The target is a DUSAM domain-containing protein from Archangiaceae.

Target sequence: MRALLRRTAPTAAINEAETEEALKSPEGAEALMGMVLSRFRESARRFLNSMYRMTSLRDSGDIEGACQQMCDVLAVEVVPRFRQAAEEQLKGLK

Starting minibinder: MVTKAQKFLNSLIDVLIEVLREVFKEARKKTGKPIPPEVIRRARKFIRSIMEAFIEIVKEEDPEFTEETKEEILKRIDEAFEEIFKEFSS

Folding the sequences together gives this model.
Amino acid sequence: MRALLRRTAPTAAINEAETEEALKSPEGAEALMGMVLSRFRESARRFLNSMYRMTSLRDSGDIEGACQQMCDVLAVEVVPRFRQAAEEQLKGLK
Amino acid sequence: MVTKAQKFLNSLIDVLIEVLREVFKEARKKTGKPIPPEVIRRARKFIRSIMEAFIEIVKEEDPEFTEETKEEILKRIDEAFEEIFKEFSS
Repeated sequence: MRALLRRTAPTAAINEAETEEALKSPEGAEALMGMVLSRFRESARRFLNSMYRMTSLRDSGDIEGACQQMCDVLAVEVVPRFRQAAEEQLKGLK
Repeated sequence: MVTKAQKFLNSLIDVLIEVLREVFKEARKKTGKPIPPEVIRRARKFIRSIMEAFIEIVKEEDPEFTEETKEEILKRIDEAFEEIFKEFSS
């Protein structure tokens, strides 16, 4: 489990210092896993809402508004995988 | 036997699907319309992409993780999306 958390925490934008502090105890490790899941919940909600709005705007002919939905994600998103997903949606619009 | 790594992957699936259902319920409530199938397909690709990335990490870290277990996890996602299509696209 510890090695898994060391590999997954960066994907949730949790730095090495936070990770190693949490891994000092079993309670910290469980909390770290909860934090990883919580960050993905937040990021997934942000991306999925914006993707829905993007497709609606695109279908109405508002390509600039559709692009803005993904740009708004990129303005606040720190989780690398979710940034990549937003960038892929932008490329598909253009 | 389900390992701690497999429990993590199952928890991640649960979180992502729960969030997706919440998003789609809110969107349907606001618009009064079904969720377009394209949006559901994009959501499926998105969730599968995330899970495949974590499956690769787990594969490297958990010697008990097999290709059979990988297929079971991906099947759970596909089965969840069959239900999501039925619920939201009509």

All structures and binding effects here are model predictions, not experimental findings.

## Step 1: V23→D and V39→Y

If I had to sum up the predicted effect of V23→D with V39→Y, it'd be "much worse." On the binder's first helix, V23 had packed against the target's R45, L48 and N49, but aspartate kept only L48. On the second helix, tyrosine barely reached the target's T55, where valine had rested. Either mutation could have been responsible, and the starting design remained the baseline.

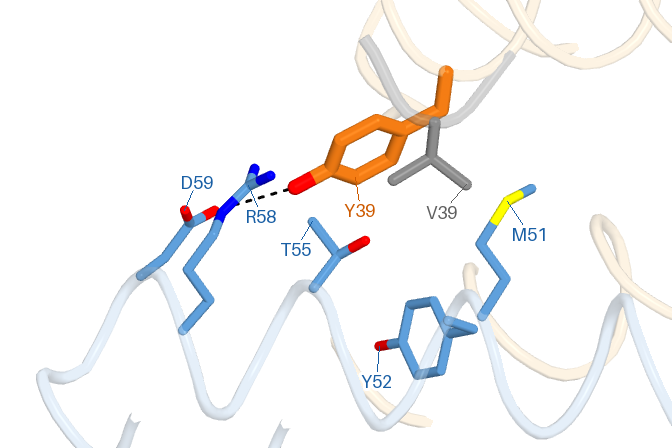
V39→Y near the target's M51, Y52, T55, R58 and D59, with the old side chain gray, the new one orange and target residues blue. These views use one predicted model apiece and draw its polar contacts as dashes; the text follows the consensus of the predictions, so the two can differ.

## Step 2: A43→G

When A43→G was introduced, predicted binding held steady, so the baseline stayed. Alanine and glycine both just grazed the target's L48 and M51, suggesting that the methyl group contributed little.

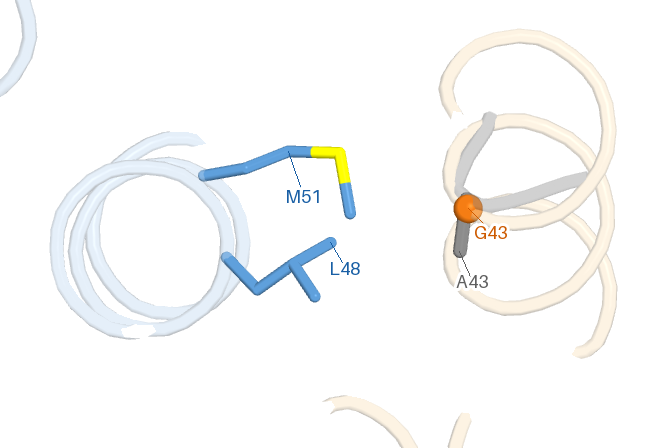
A43→G beside the target's L48 and M51.

## Step 3: E18→D and S49→T

Two mutations were made, E18→D and S49→T, and the computed outcome was essentially no change. The shorter aspartate lost the salt bridge to the target's R41, while threonine, like serine, only brushed the target's R81. That bridge seemed dispensable, but neither mutation was kept.

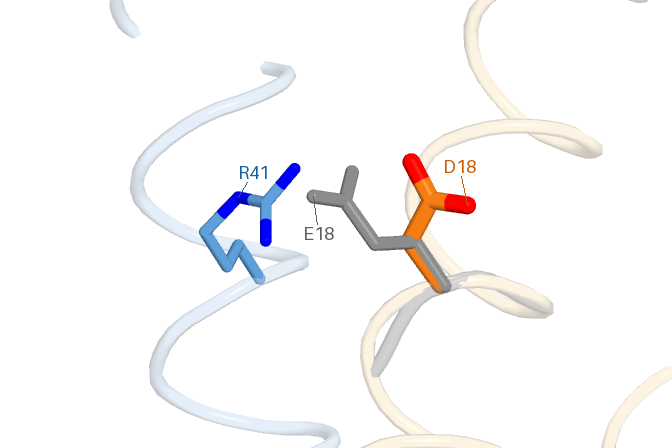
E18→D with the target's R41.

## Step 4: R28→K and E60→D

With R28→K and E60→D, the modelled interaction gained strength, and this variant became the baseline. Neither residue at position 28 made lasting contact with the target, and D60 preserved glutamate's salt bridge to the target's R7. The contacts did not explain the gain.

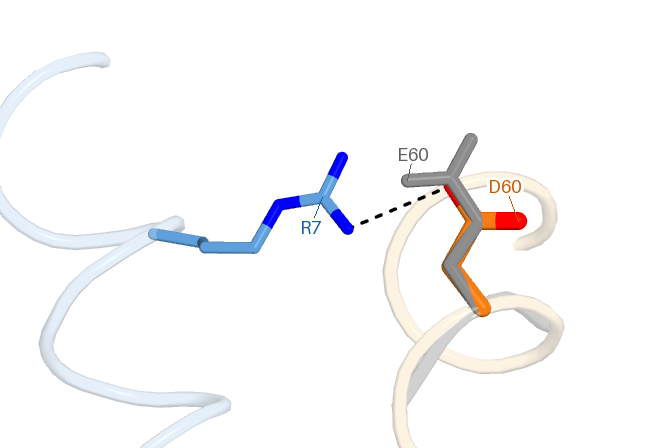
E60→D with the target's R7.

## Step 5: A5→L and S49→L

For A5→L with S49→L, expected binding was weaker than the baseline's, and both were dropped. L5 packed against the target's M1 and L4, which alanine had hardly reached, and L49 met the target's Q84 and A85. Elsewhere, though, the binder's F8, S11 and I50 lost contact with the target's T8, L37 and F40, respectively. The added bulk may have disturbed the existing fit.

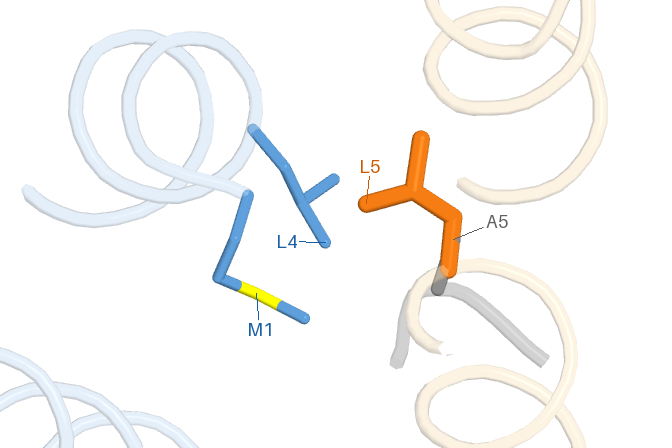
A5→L beside the target's M1 and L4.

## Step 6: A5→E and E22→N

Consider A5→E with E22→N: predicted affinity rose, making this the new baseline. E5 hydrogen-bonded to the backbone of the target's M1 and lay against its L4, while the binder's loop residue I35 picked up the target's Y52. N22 gave up a salt bridge to the target's R45. The new hydrogen bond was a plausible source of the gain, though neither mutation was tried alone.

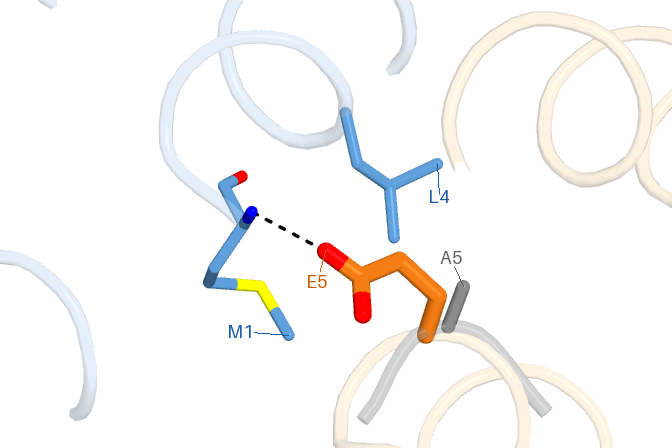
A5→E beside the target's M1 and L4.

## Step 7: E5→W and F54→Y

In a word, the prediction for E5→W with F54→Y was "worse," and the pair was discarded. Tryptophan still touched the target's L4 but lost the hydrogen bond to M1. Y54 kept phenylalanine's packing against the target's T8 and F40 and added a hydrogen bond to T11. That apparently did not offset the losses, which included the binder's I50 leaving the target's F40.

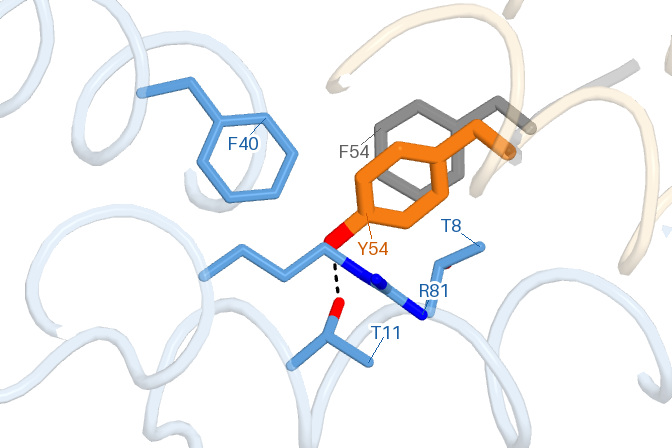
F54→Y among the target's T8, T11, F40 and R81.

## Step 8: L20→Y and I50→K

When L20→Y and I50→K went in, predicted binding declined sharply, so neither stayed. I50 had nestled against the target's F40, R81 and F82, whereas lysine found no stable partner. Position 20 traded packing on the target's L48 for a hydrogen bond to R81, and the whole binder shifted. A positive charge probably suited this aromatic, arginine-flanked patch poorly.

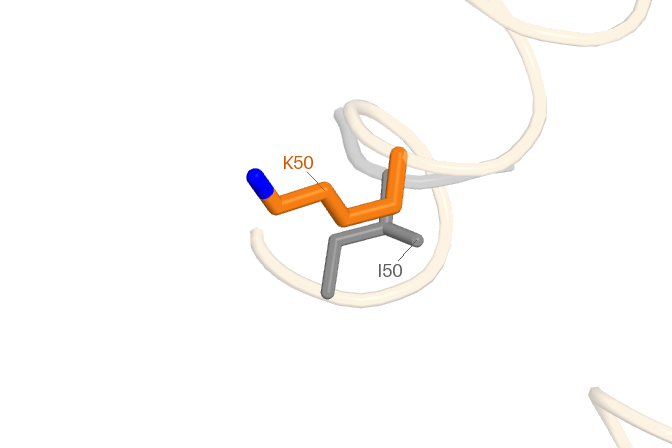
I50→K, with the old binder laid onto the new pose and no target residue near enough to draw.

## Step 9: L12→A and E61→D

The next mutations were L12→A and E61→D, and the modelled result was about the same, leaving the baseline in place. Alanine surrendered most of leucine's packing against the target's L37 and F40. D61 retained the salt bridge to the target's R7 and added a hydrogen bond to its L4 backbone, so a loss and a gain may have cancelled.

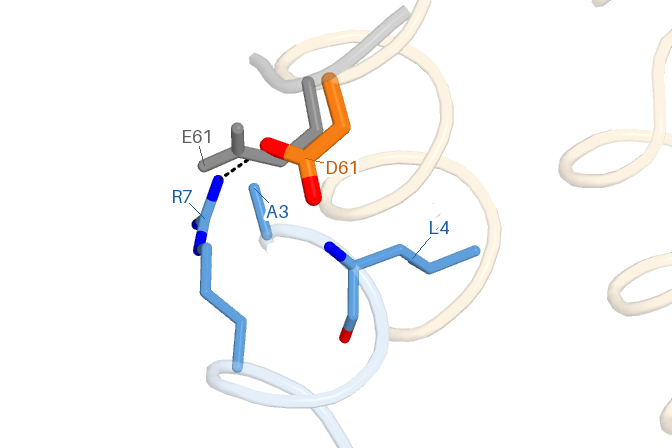
E61→D with the target's A3, L4 and R7.

## Step 10: E61→Q

With E61→Q alone, the predicted interaction lost strength, and glutamate stayed. Glutamine hydrogen-bonded to the backbone of the target's A3 and L4 but could not form the salt bridge to R7. Since the two side chains are nearly the same size, the negative charge was probably what mattered.

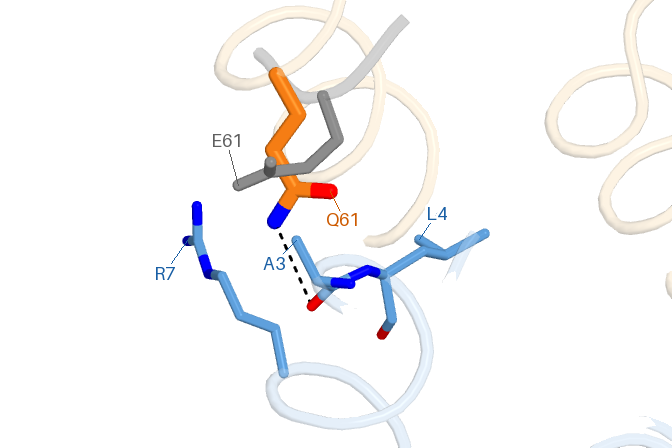
E61→Q with the target's A3, L4 and R7.

## Step 11: V15→F and I50→N

For V15→F with I50→N, expected binding was far weaker than the baseline's, and both were set aside. F15 kept valine's contact with the target's R41 and also reached L37. Asparagine held on to the target's R81 but lost F40 and F82. As in step 8, a polar residue at 50 accompanied a large drop, although F15 may have shared the blame.

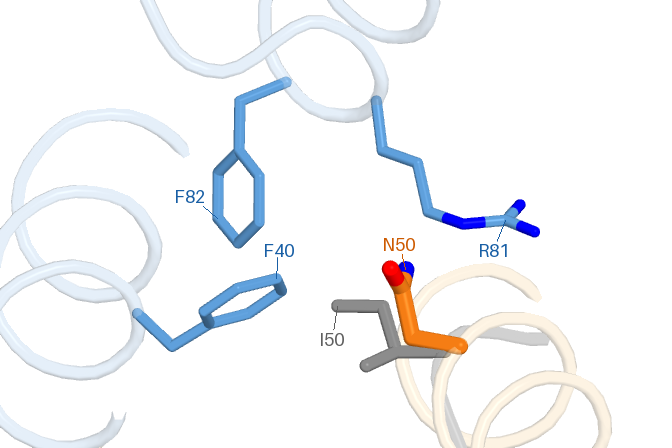
I50→N with the target's F40, R81 and F82.

## Step 12: E5→D and L12→V

Take E5→D with L12→V: computed affinity fell, and the baseline stood. D5 lost the hydrogen bond to the target's M1, and V12 only skimmed the target's L37 and F40. An even smaller residue at 12 had been tolerated in step 9, albeit alongside another mutation. That tentatively pointed to position 5, where aspartate may have been too short.

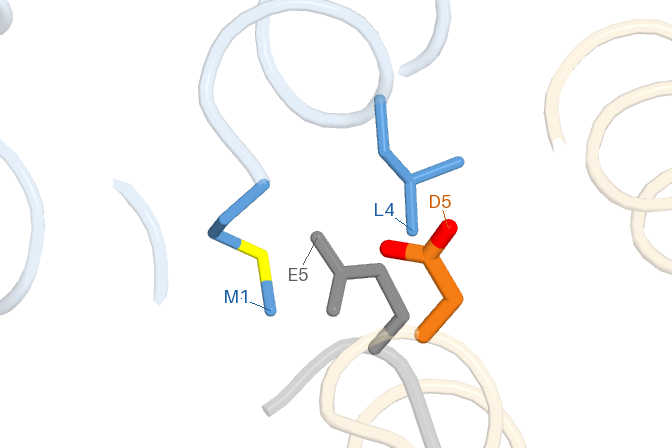
E5→D beside the target's M1 and L4.

## Step 13: I50→W

My one-word summary of the prediction for I50→W would be "neutral," and it was not adopted. Tryptophan packed against the target's F40, R81 and F82, just as isoleucine had. Taken with the lysine and asparagine variants, this suggested that hydrophobic character mattered more here than exact shape.

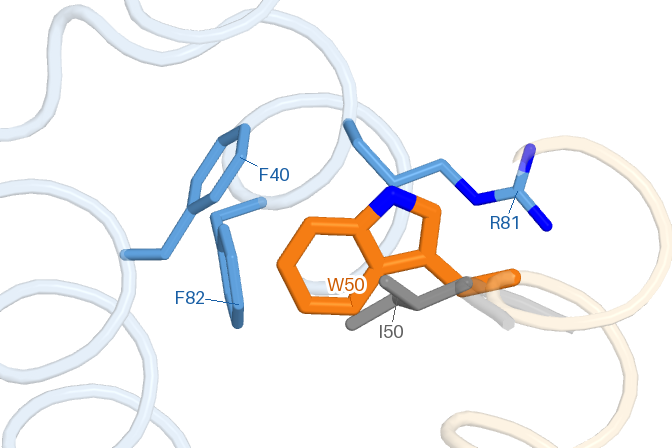
I50→W with the target's F40, R81 and F82.

## Step 14: V58→M

Introducing V58→M left predicted binding about level, so valine stayed. Both side chains rested on the target's L4, and methionine's extra length found no new partner.

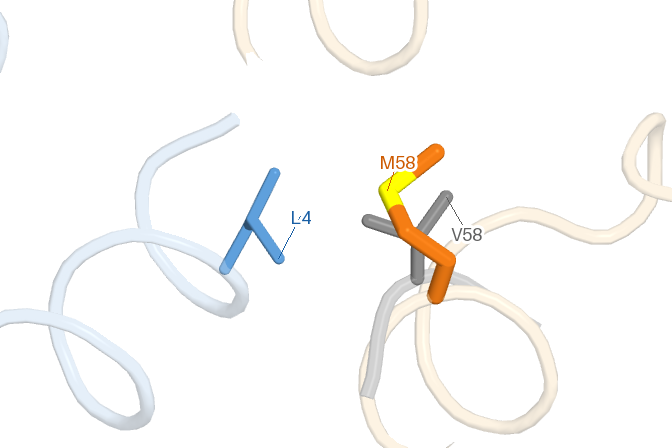
V58→M beside the target's L4.

## Step 15: A27→G

A single mutation was made, A27→G, and the computed outcome was an improvement, giving a new baseline. Alanine had packed against the target's Y52, whereas glycine hydrogen-bonded to it through the binder's backbone. Removing the methyl group may have let the tyrosine approach. Elsewhere, the binder's F8 gained the target's M1 and L5, while the binder's L20 slipped off the target's L48.

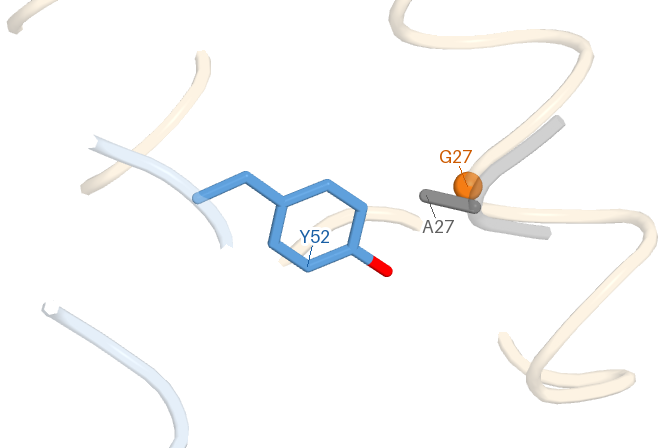
A27→G beside the target's Y52.

## Step 16: V19→M and E61→V

With V19→M and E61→V, the modelled interaction lost a great deal of strength, and neither was carried forward. M19 kept valine's contacts with the target's R41, A44 and R45 and added L48. V61 packed against the target's A3 and L4 but forfeited the R7 salt bridge. That echoed step 10, though methionine may have deepened the drop.

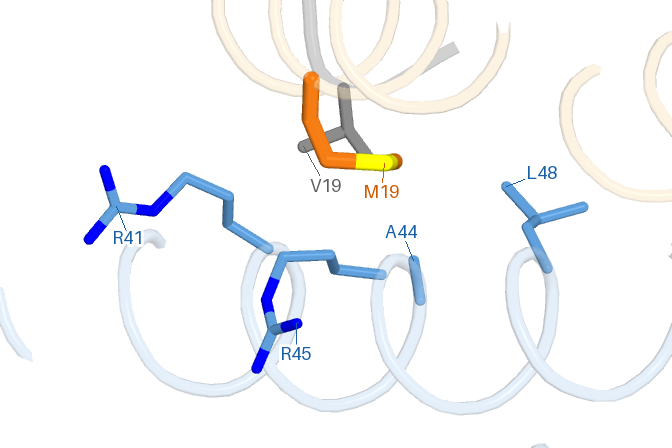
V19→M among the target's R41, A44, R45 and L48.

## Step 17: A43→D

For A43→D, expected binding was on par with the baseline's, so alanine stayed. Aspartate leaned against the target's L48, which alanine had scarcely touched, while the binder's E38 lost its salt bridge to the target's R58. As with glycine, position 43 appeared tolerant.

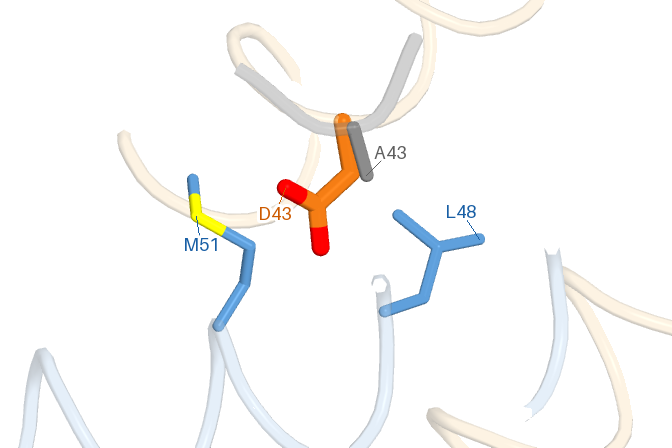
A43→D beside the target's L48 and M51.

## What the predictions favor

The best design came from step 15 and carried A5→E, E22→N, A27→G, R28→K and E60→D. It was predicted to bind far better than the start, with a confidently modelled interface.

Final minibinder: MVTKEQKFLNSLIDVLIEVLRNVFKEGKKKTGKPIPPEVIRRARKFIRSIMEAFIEIVKDEDPEFTEETKEEILKRIDEAFEEIFKEFSS

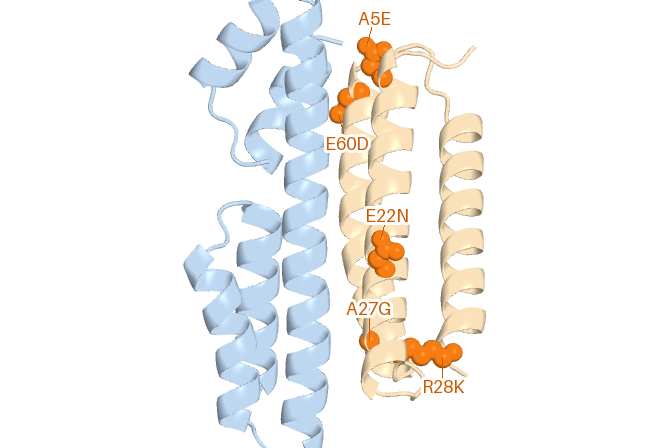
The final complex, with the target pale blue, the binder pale orange and side chains that differ from the start as orange spheres.

The predictions favor a hydrophobic face spanning both binder helices. F8 lay among the target's L4, L5, M33, V36 and L37, while F46, I50 and F54 together covered the target's F40, F47 and F82. Position 50 accepted isoleucine or tryptophan. Small nonpolar valines at 15, 19, 23 and 39 lined the target helix running from R41 to T55, and no variant replacing them did well.

Around that face, the models favor acidic residues at binder positions 60 and 61 facing the target's R7, glutamate at 5 reaching its M1 backbone, and glycine at 27 beside its Y52. The salt bridges from binder positions 18 and 22 looked expendable, and positions 43 and 58 tolerated the substitutions tried.

The predictions argue against removing the charge at 61 and, less firmly because those mutations came in pairs, against polar residues at 50 or replacing E5. Bulk added simply for more contact is also a poor bet, since it never improved predicted binding in these steps.